Student: The target is an SIS domain-containing protein from Pseudomonadota: MTRSRTPLEAAAGKLIAAIQKEWGIEAGEPGSAESEKVMHAAHGLLQAAAKSGSIAGVIGSGSVSTFLGEQWVQAHPRVLPYIAALEDA

The starting nanobody, numbered sequentially along its chain, is: QVQLQESGGGLVQAGGSLRLSCAASGRISDNYPIGWFRQAPGKEREFVTAISWYPDIPNYADSVKGRFTISRDNAKNTAYLQMNSLKPEDTAVYYCAGGDEFFSKSEEWWDYWGQGTQVTVSS

Predicted complex (target, then binder):
């Protein structure tokens, strides 16, 4: 381990893990490519948290749900608590 | 705690193949991803590939797609990196890495590291 994670970084990491779990549930299904794209987008949130201590530079005045894709988020409600936790961090 | 040990490195001719192993010890949760990074002389360590325990879907750096394959053997708690069509540019120390919850292409998010195994591809 090279350094401690901030609460914002930890929240972003937990969101990534939740998306990866959705992706794994979908293995071999038509929708798994979209979940993979969303997982990579969520790494952008982690990178912003690490680089500047804020996700605002990536999502602007919008929401994490809009950034990841509203349709995808609505189809994957298990990620909603992790989105909320990240926005509250 | 996870302890990682690489094996299988060595000298190989260009165009040849080599298989690396990464044995994990201790308890491993369902969420522990395992990946491979490499560091060539005079360069920064770079992402090669990773696979999560769940999902069981590999991810590859563009430079190795189609030539390298990551897999794992649950019974042996071991991940493998099959390297085919090796090029001199693949010469590096290869490190096995383990994450705690998720994988990343950035090394800073990996919590556990092996000591590395040398791969040398002669022309």
């Amino acid at each position: 381990m090279t350094r401690s994670r901030t609460p914002l970084e930890a929240a972003a990491g937990k969101l990534i893990a939740a998306i990866q779990k959705e992706w794994g549930i979908e293995a071999g299904e038509p929708g798994s490519a979209e979940s993979e794209k969303v997982m990579h987008a969520a790494h952008g949130l982690l990178q912003a948290a690490a680089k500047s201590g804020s996700i605002a530079g990536v999502i602007g005045s919008g929401s994490v749900s809009t950034f990841l894709g509203e349709q995808w988020v609505q189809a994957h409600p298990r990620v909603l608590p992790y989105i909320a936790a990240l926005e509250d961090a | 705690q996870v302890q990682l040990q690489e094996s299988g490195g060595g000298l190989v001719q260009a165009g040849g193949s080599l298989r690396l192993s990464c044995a994990a010890s201790g308890r491993i949760s369902d969420n522990y991803p395992i990946g491979w990074f490499r560091q060539a002389p005079g360069k920064e360590r770079e992402f090669v590939t990773a696979i999560s325990w769940y999902p069981d879907i590999p991810n590859y750096a563009d430079s190795v797609k189609g030539r390298f394959t990551i897999s794992r053997d649950n019974a042996k708690n071991t991940a493998y990196l099959q390297m085919n069509s090796l090029k001199p540019e693949d010469t590096a120390v290869y490190y096995c890495a383990g994450g705690d919850e998720f994988f990343s292409k950035s090394e800073e998010w990996w919590d556990y590291w092996g000591q590395g195994t040398q791969v040398t591809v002669s022309s």

Tutor: All structures and binding outcomes here are computed predictions, and none comes from an assay.

Student: What does F102D, in the binder's CDR3, do?

Tutor: It is predicted to diminish binding. Phe102 rests against the target's Arg5, Gly13, Ile16, Ala17 and Leu46, while the mutant has no reliable pose. A short, charged aspartate probably suits this largely nonpolar patch poorly. The starting design remains our template, the best so far.

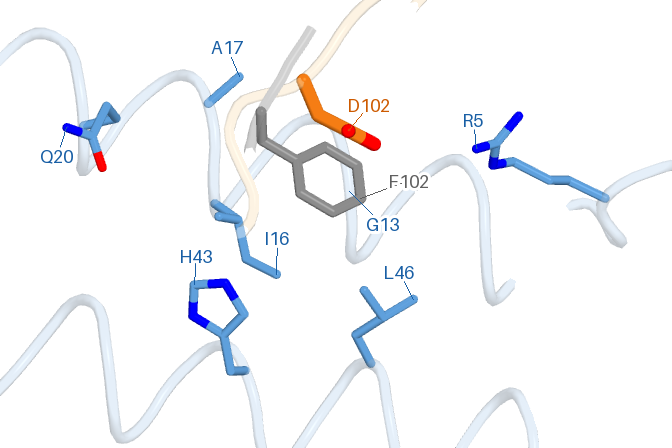
F102D, with the old side chain gray, the new one orange, and target residues including Ile16, Ala17 and Leu46 blue. Dashes in these pictures mark polar contacts in a single prediction; the text counts only contacts that most of the models share.

Student: And F102L, at the same position?

Tutor: Predicted binding is weaker, so Phe102 stays. The mutant cannot be placed with confidence. Leucine is hydrophobic too, which suggests that this helical patch also needs the ring's size or flat shape.

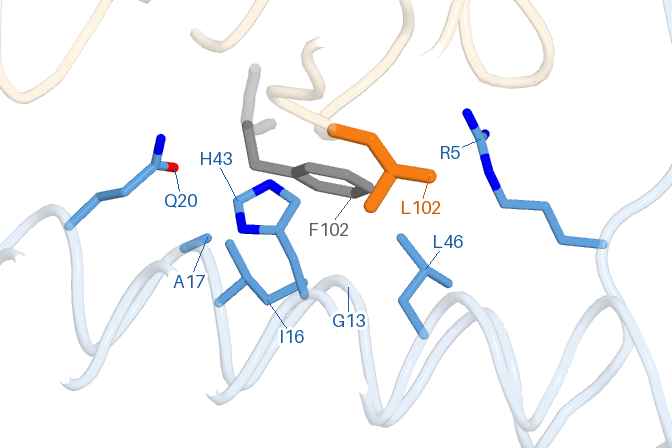
F102L amid the target's Gly13, Ile16, Ala17 and Leu46.

Student: What about W53L with I57M, in CDR2?

Tutor: This mutant is superior by the score and becomes the template. Position 53 has no stable target contact before or after, and Met57 leans on the target's Trp23 as isoleucine does. Elsewhere, binder Phe103 gains a backbone hydrogen bond to target Gln20, and binder Tyr54 loses contact with target Gly24. Neither mutation can be credited alone.

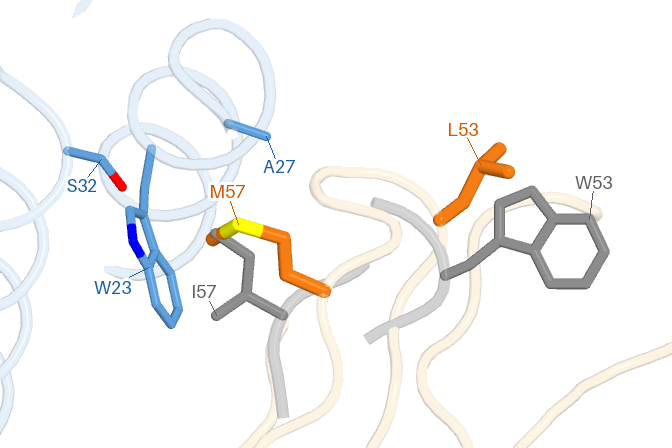
I57M and W53L, with the target's Trp23, Ala27 and Ser32.

Student: How does W109F in CDR3 fare?

Tutor: It is less likely to bind, by the model, and is dropped. Trp109 makes a backbone hydrogen bond to the target's Arg5 and lies against Arg5, Glu9, Leu46 and Ala50. With phenylalanine the pose is uncertain, perhaps because the smaller ring cannot span that surface.

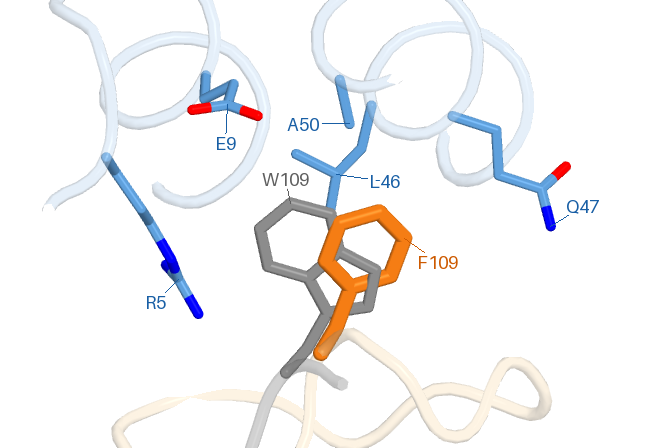
W109F beside the target's Arg5, Glu9, Leu46 and Ala50.

Student: Suppose N59R in CDR2 comes with F103L in CDR3.

Tutor: The pair is inferior by the score, so the template stands. Asn59 only grazes the target's Trp23 and Glu36, whereas Phe103 packs against target Gln20 and Trp23 and forms backbone hydrogen bonds to Gln20 and His43. No dependable pose emerges, and either mutation could be responsible.

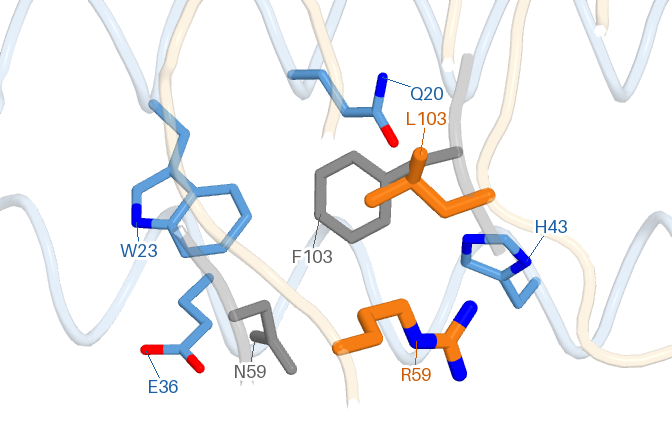
F103L and N59R, with the target's Gln20, Trp23, Glu36 and His43.

Student: What happens with F102L and F103I together?

Tutor: Predicted binding is far weaker, and neither is kept. The template's adjacent rings cover target residues including Ile16, Ala17, Gln20 and Trp23, while the mutant's placement is unresolved. The drop exceeds that of F102L alone on the earlier template, hinting that Ile103 adds harm.

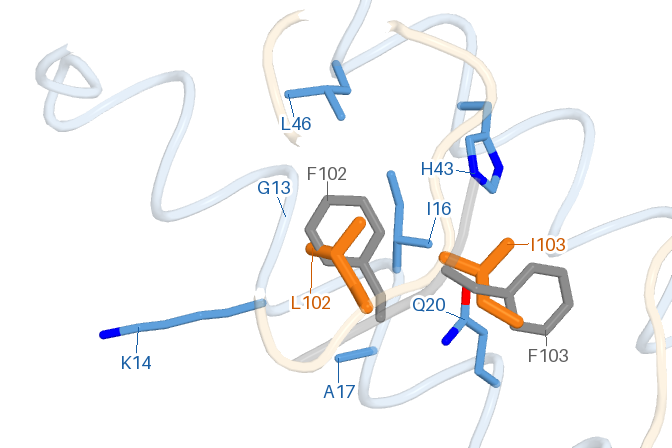
F102L and F103I near the target's Ile16, Ala17, Gln20 and His43.

Student: What of P33Q, Y54I and S106D, one in each CDR?

Tutor: Together they are predicted to boost binding, and all enter the template. Tyr54's packing against target Lys21 gives way to a backbone hydrogen bond between Ile54 and target Gln20. Positions 33 and 106 have no lasting contact in either form. Binder Glu101 gains a salt bridge to target Arg5, although binder Trp109 loses its hydrogen bond there and Phe103 stops packing against target Gln20 and Trp23. The loops seem to resettle, with no single cause identifiable.

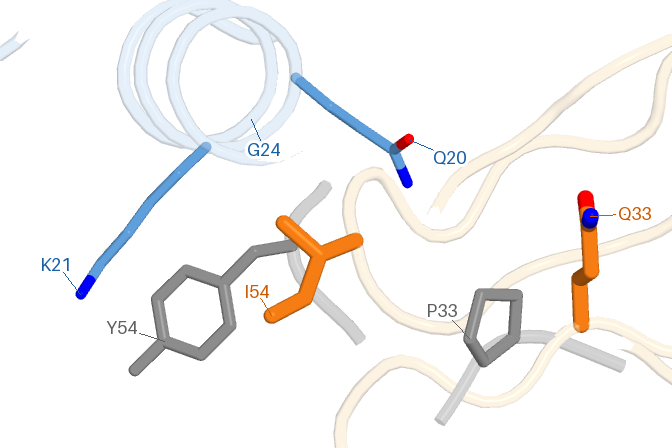
Y54I and P33Q, with the target's Gln20, Lys21 and Gly24.

Student: How about S52W in CDR2 plus E101Q in CDR3?

Tutor: That mutant is far inferior by the score and is set aside. Ser52 just brushes target Gln20, and Glu101 pairs with target Arg5. Tryptophan may crowd the interface, and neutral glutamine cannot form a salt bridge, but there is no trustworthy pose to confirm either idea.

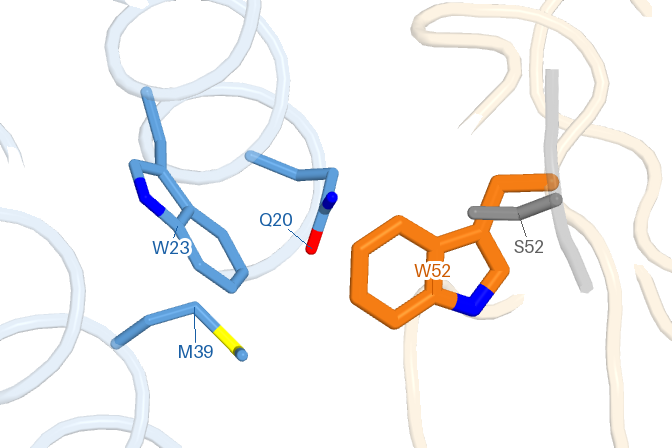
S52W near the target's Gln20, Trp23 and Met39.

Student: And the alanine mutations I54A in CDR2 and S104A in CDR3?

Tutor: They make binding much less likely, by the model, so the template holds. Ile54 has its backbone bond to target Gln20, Ser104 scarcely reaches target His43, and the mutant lacks a clear pose. Alanine retains a backbone, so the lost side chains may help position the loops.

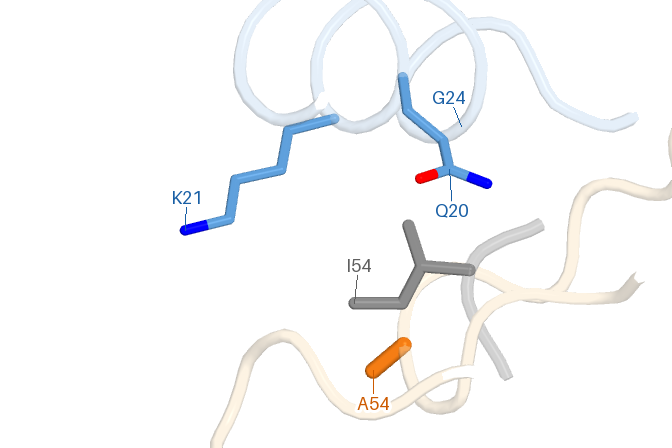
I54A beside the target's Gln20, Lys21 and Gly24.

Student: What do F102S and F103I do in CDR3?

Tutor: They are predicted to diminish binding greatly and are discarded. No convincing pose remains. Small, polar serine probably leaves Phe102's nonpolar patch uncovered, while branched isoleucine might disturb the backbone bonds to target Gln20 and His43.

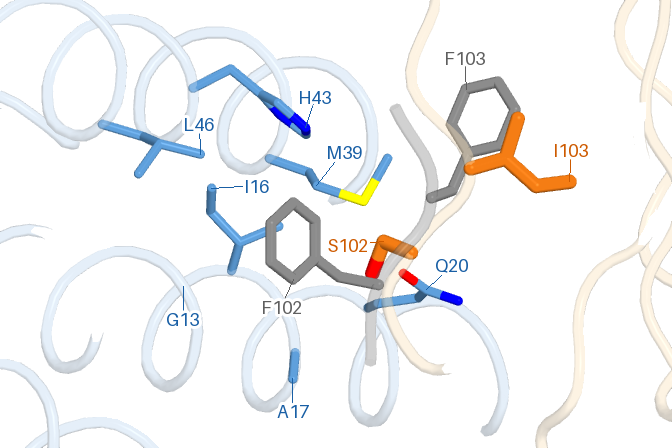
F102S and F103I laid onto the template's pose, with the target's Ile16, Gln20, His43 and Leu46.

Student: What if the mutation is F102Y?

Tutor: Predicted binding is much weaker, and Phe102 stays. Tyrosine adds only a hydroxyl, yet the pose becomes unreliable. The site formed by target Gly13, Ile16, Ala17 and Leu46 may offer that group neither room nor a partner.

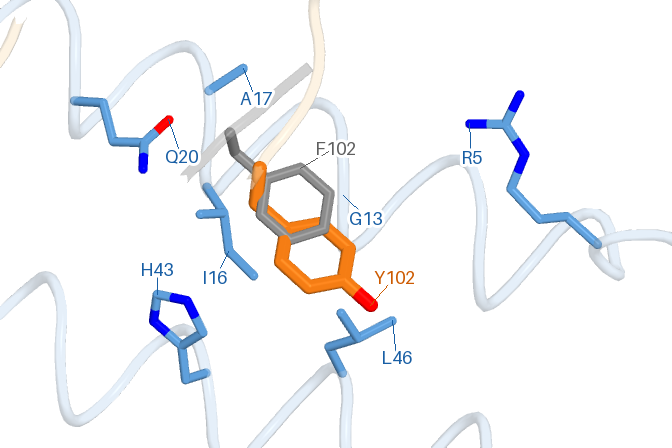
F102Y amid the target's Gly13, Ile16, Ala17 and Leu46.

Student: How do S52L in CDR2 and E107S in CDR3 compare with the template?

Tutor: The mutant is more likely to bind, by the model, and replaces it. Where Ser52 hardly meets target Gln20, Leu52 packs against target Trp23. Position 107 has no consistent contact either way. The new hydrophobic contact is a plausible cause, though it is not isolated.

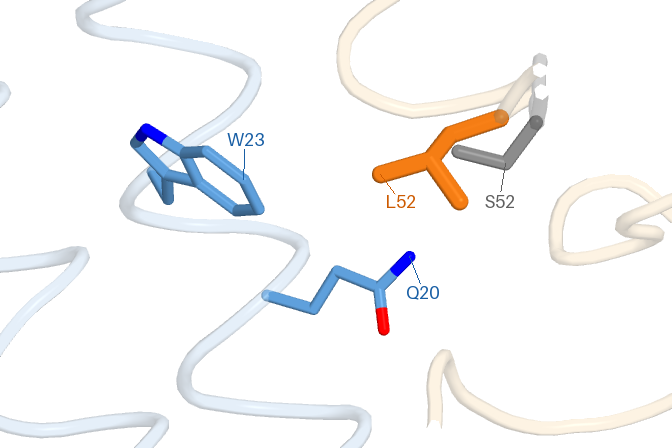
S52L with the target's Gln20 and Trp23.

Student: What follows from N31R in CDR1 and P55Y in CDR2?

Tutor: Predicted binding is weaker, so both are left behind. Asn31 lightly touches target Ala17 and Lys21, while Arg31 finds no steady partner. Pro55 sits against target Trp23 and Gly24, but Tyr55 retains only Gly24. Losing that packing, or proline's rigidity, may matter.

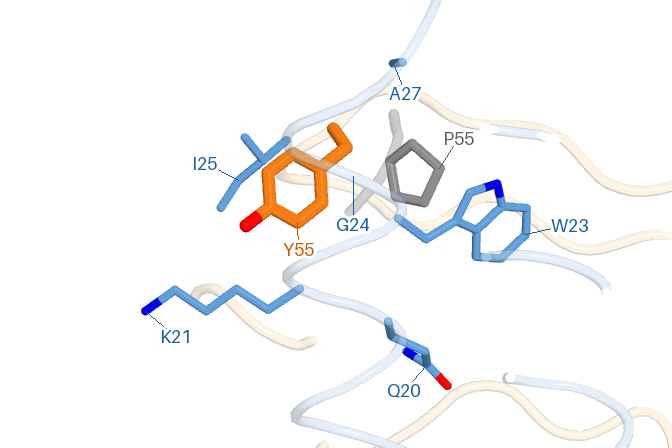
P55Y near the target's Trp23, Gly24 and Ala27.

Student: And L52S in CDR2 with E101Y in CDR3?

Tutor: By the score it is far inferior, and the template is unchanged. The mutations remove the side chains that meet target Trp23 and pair with target Arg5, leaving no credible pose. Earlier templates tolerate Ser52, so suspicion falls more on replacing Glu101.

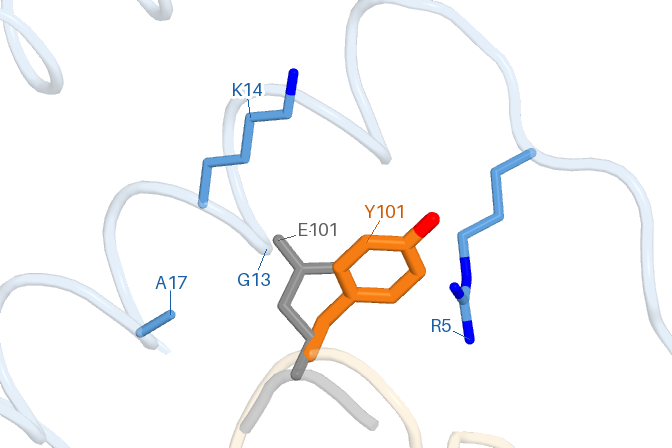
E101Y beside the target's Arg5, Gly13, Lys14 and Ala17.

Student: What about P55K in CDR2 and E108R in CDR3?

Tutor: They are predicted to diminish binding and are not retained. Lys55 keeps proline's contacts with target Trp23 and Gly24 and adds Ala27. However, Glu108's salt bridge to target Arg3 disappears, and Arg108 merely skims target Ala50. The charge reversal may outweigh the added packing.

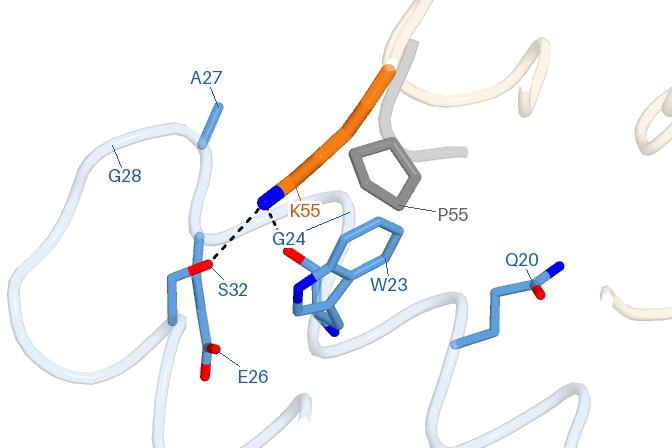
P55K with the target's Trp23, Gly24 and Ala27.

Student: How does P55E combine with E101Q?

Tutor: Binding is far less likely, by the model, so the template stays. Pro55's packing and Glu101's bridge to target Arg5 give way to an uncertain pose. Every mutant replacing Glu101 falls steeply, which suggests its charge matters, although each carries another mutation.

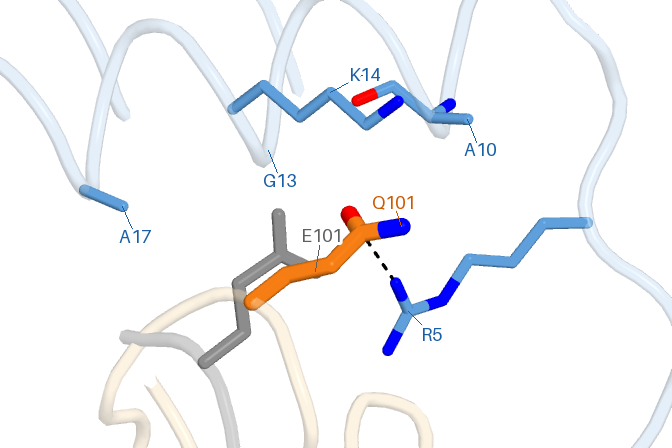
E101Q near the target's Arg5, Ala10 and Lys14.

Student: What does G99A in CDR3 do alone?

Tutor: It is predicted to boost binding and joins the template. Neither residue has a persistent target contact, so contacts do not explain the gain. Alanine restricts the backbone more than glycine and might steady the loop.

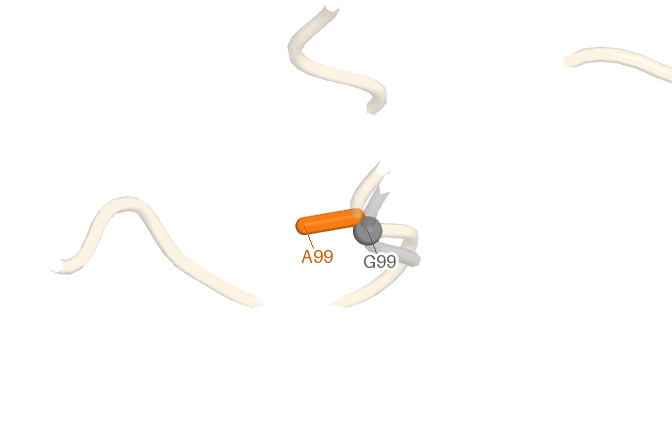
G99A, with no target residue close enough to be drawn.

Student: And N31E in CDR1 with D100P in CDR3?

Tutor: Predicted binding is stronger, and both are kept. Asn31's faint touch on target Ala17 is absent with Glu31, and position 100 has no stable contact before or after. Again the contacts offer no explanation. Proline may stiffen CDR3, but either mutation could contribute.

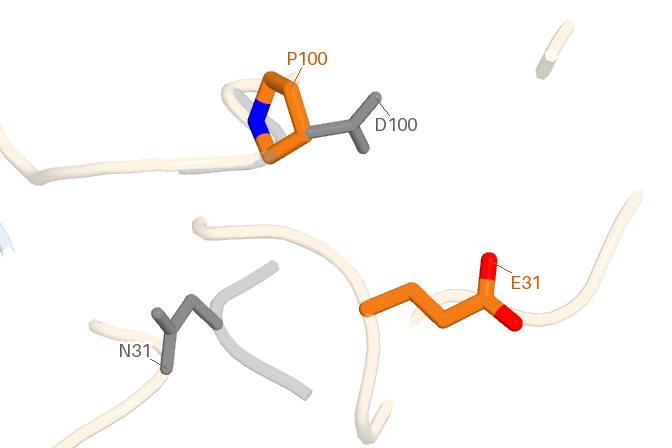
N31E and D100P, with the old binder laid onto the new pose and no target residue near enough to be drawn.

Student: Which design is best overall?

Tutor: That last mutant, whose predicted binding is far stronger than the starting design's and whose interface is modelled with confidence. It carries N31E, P33Q, S52L, W53L, Y54I, I57M, G99A, D100P, S106D and E107S.

Its sequence is: QVQLQESGGGLVQAGGSLRLSCAASGRISDEYQIGWFRQAPGKEREFVTAILLIPDMPNYADSVKGRFTISRDNAKNTAYLQMNSLKPEDTAVYYCAGAPEFFSKDSEWWDYWGQGTQVTVSS

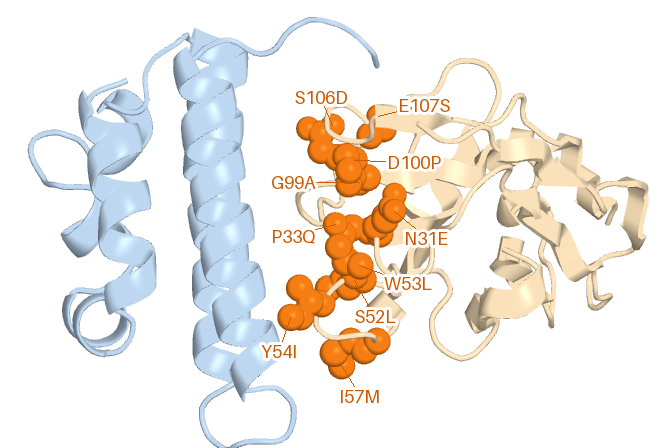
The whole final complex, with the target pale blue, the binder pale orange, and side chains that differ from the start as orange spheres.

Student: So what does this target want from a binder?

Tutor: The predictions favor an aromatic core in CDR3. Phe102 covers the target's Gly13, Ile16, Ala17 and Leu46, and Trp109 spans its Arg5, Glu9, Leu46 and Ala50. Single mutations support both choices. Phe103 meets target Met39 and makes backbone bonds to target Gln20 and His43, though the case for its ring rests on combined mutations.

Around that core, they favor acidic side chains facing the target's arginines: binder Glu101 and Asp111 with Arg5, and binder Glu108 with Arg3, despite the like charge of target Glu9 nearby. In CDR2 they favor nonpolar Leu52, Ile54 and Pro55 along the target helix bearing Gln20, Lys21, Trp23 and Gly24, while Gln33 in CDR1 hydrogen bonds to target Gln20. Binder Ala99, and possibly Pro100, may help by shaping the loop.

The predictions argue against smaller or more polar residues at binder position 102 and a smaller ring at 109. Less certainly, they also discourage replacing Phe103 or Pro55, or removing the negative charge at 101 or 108.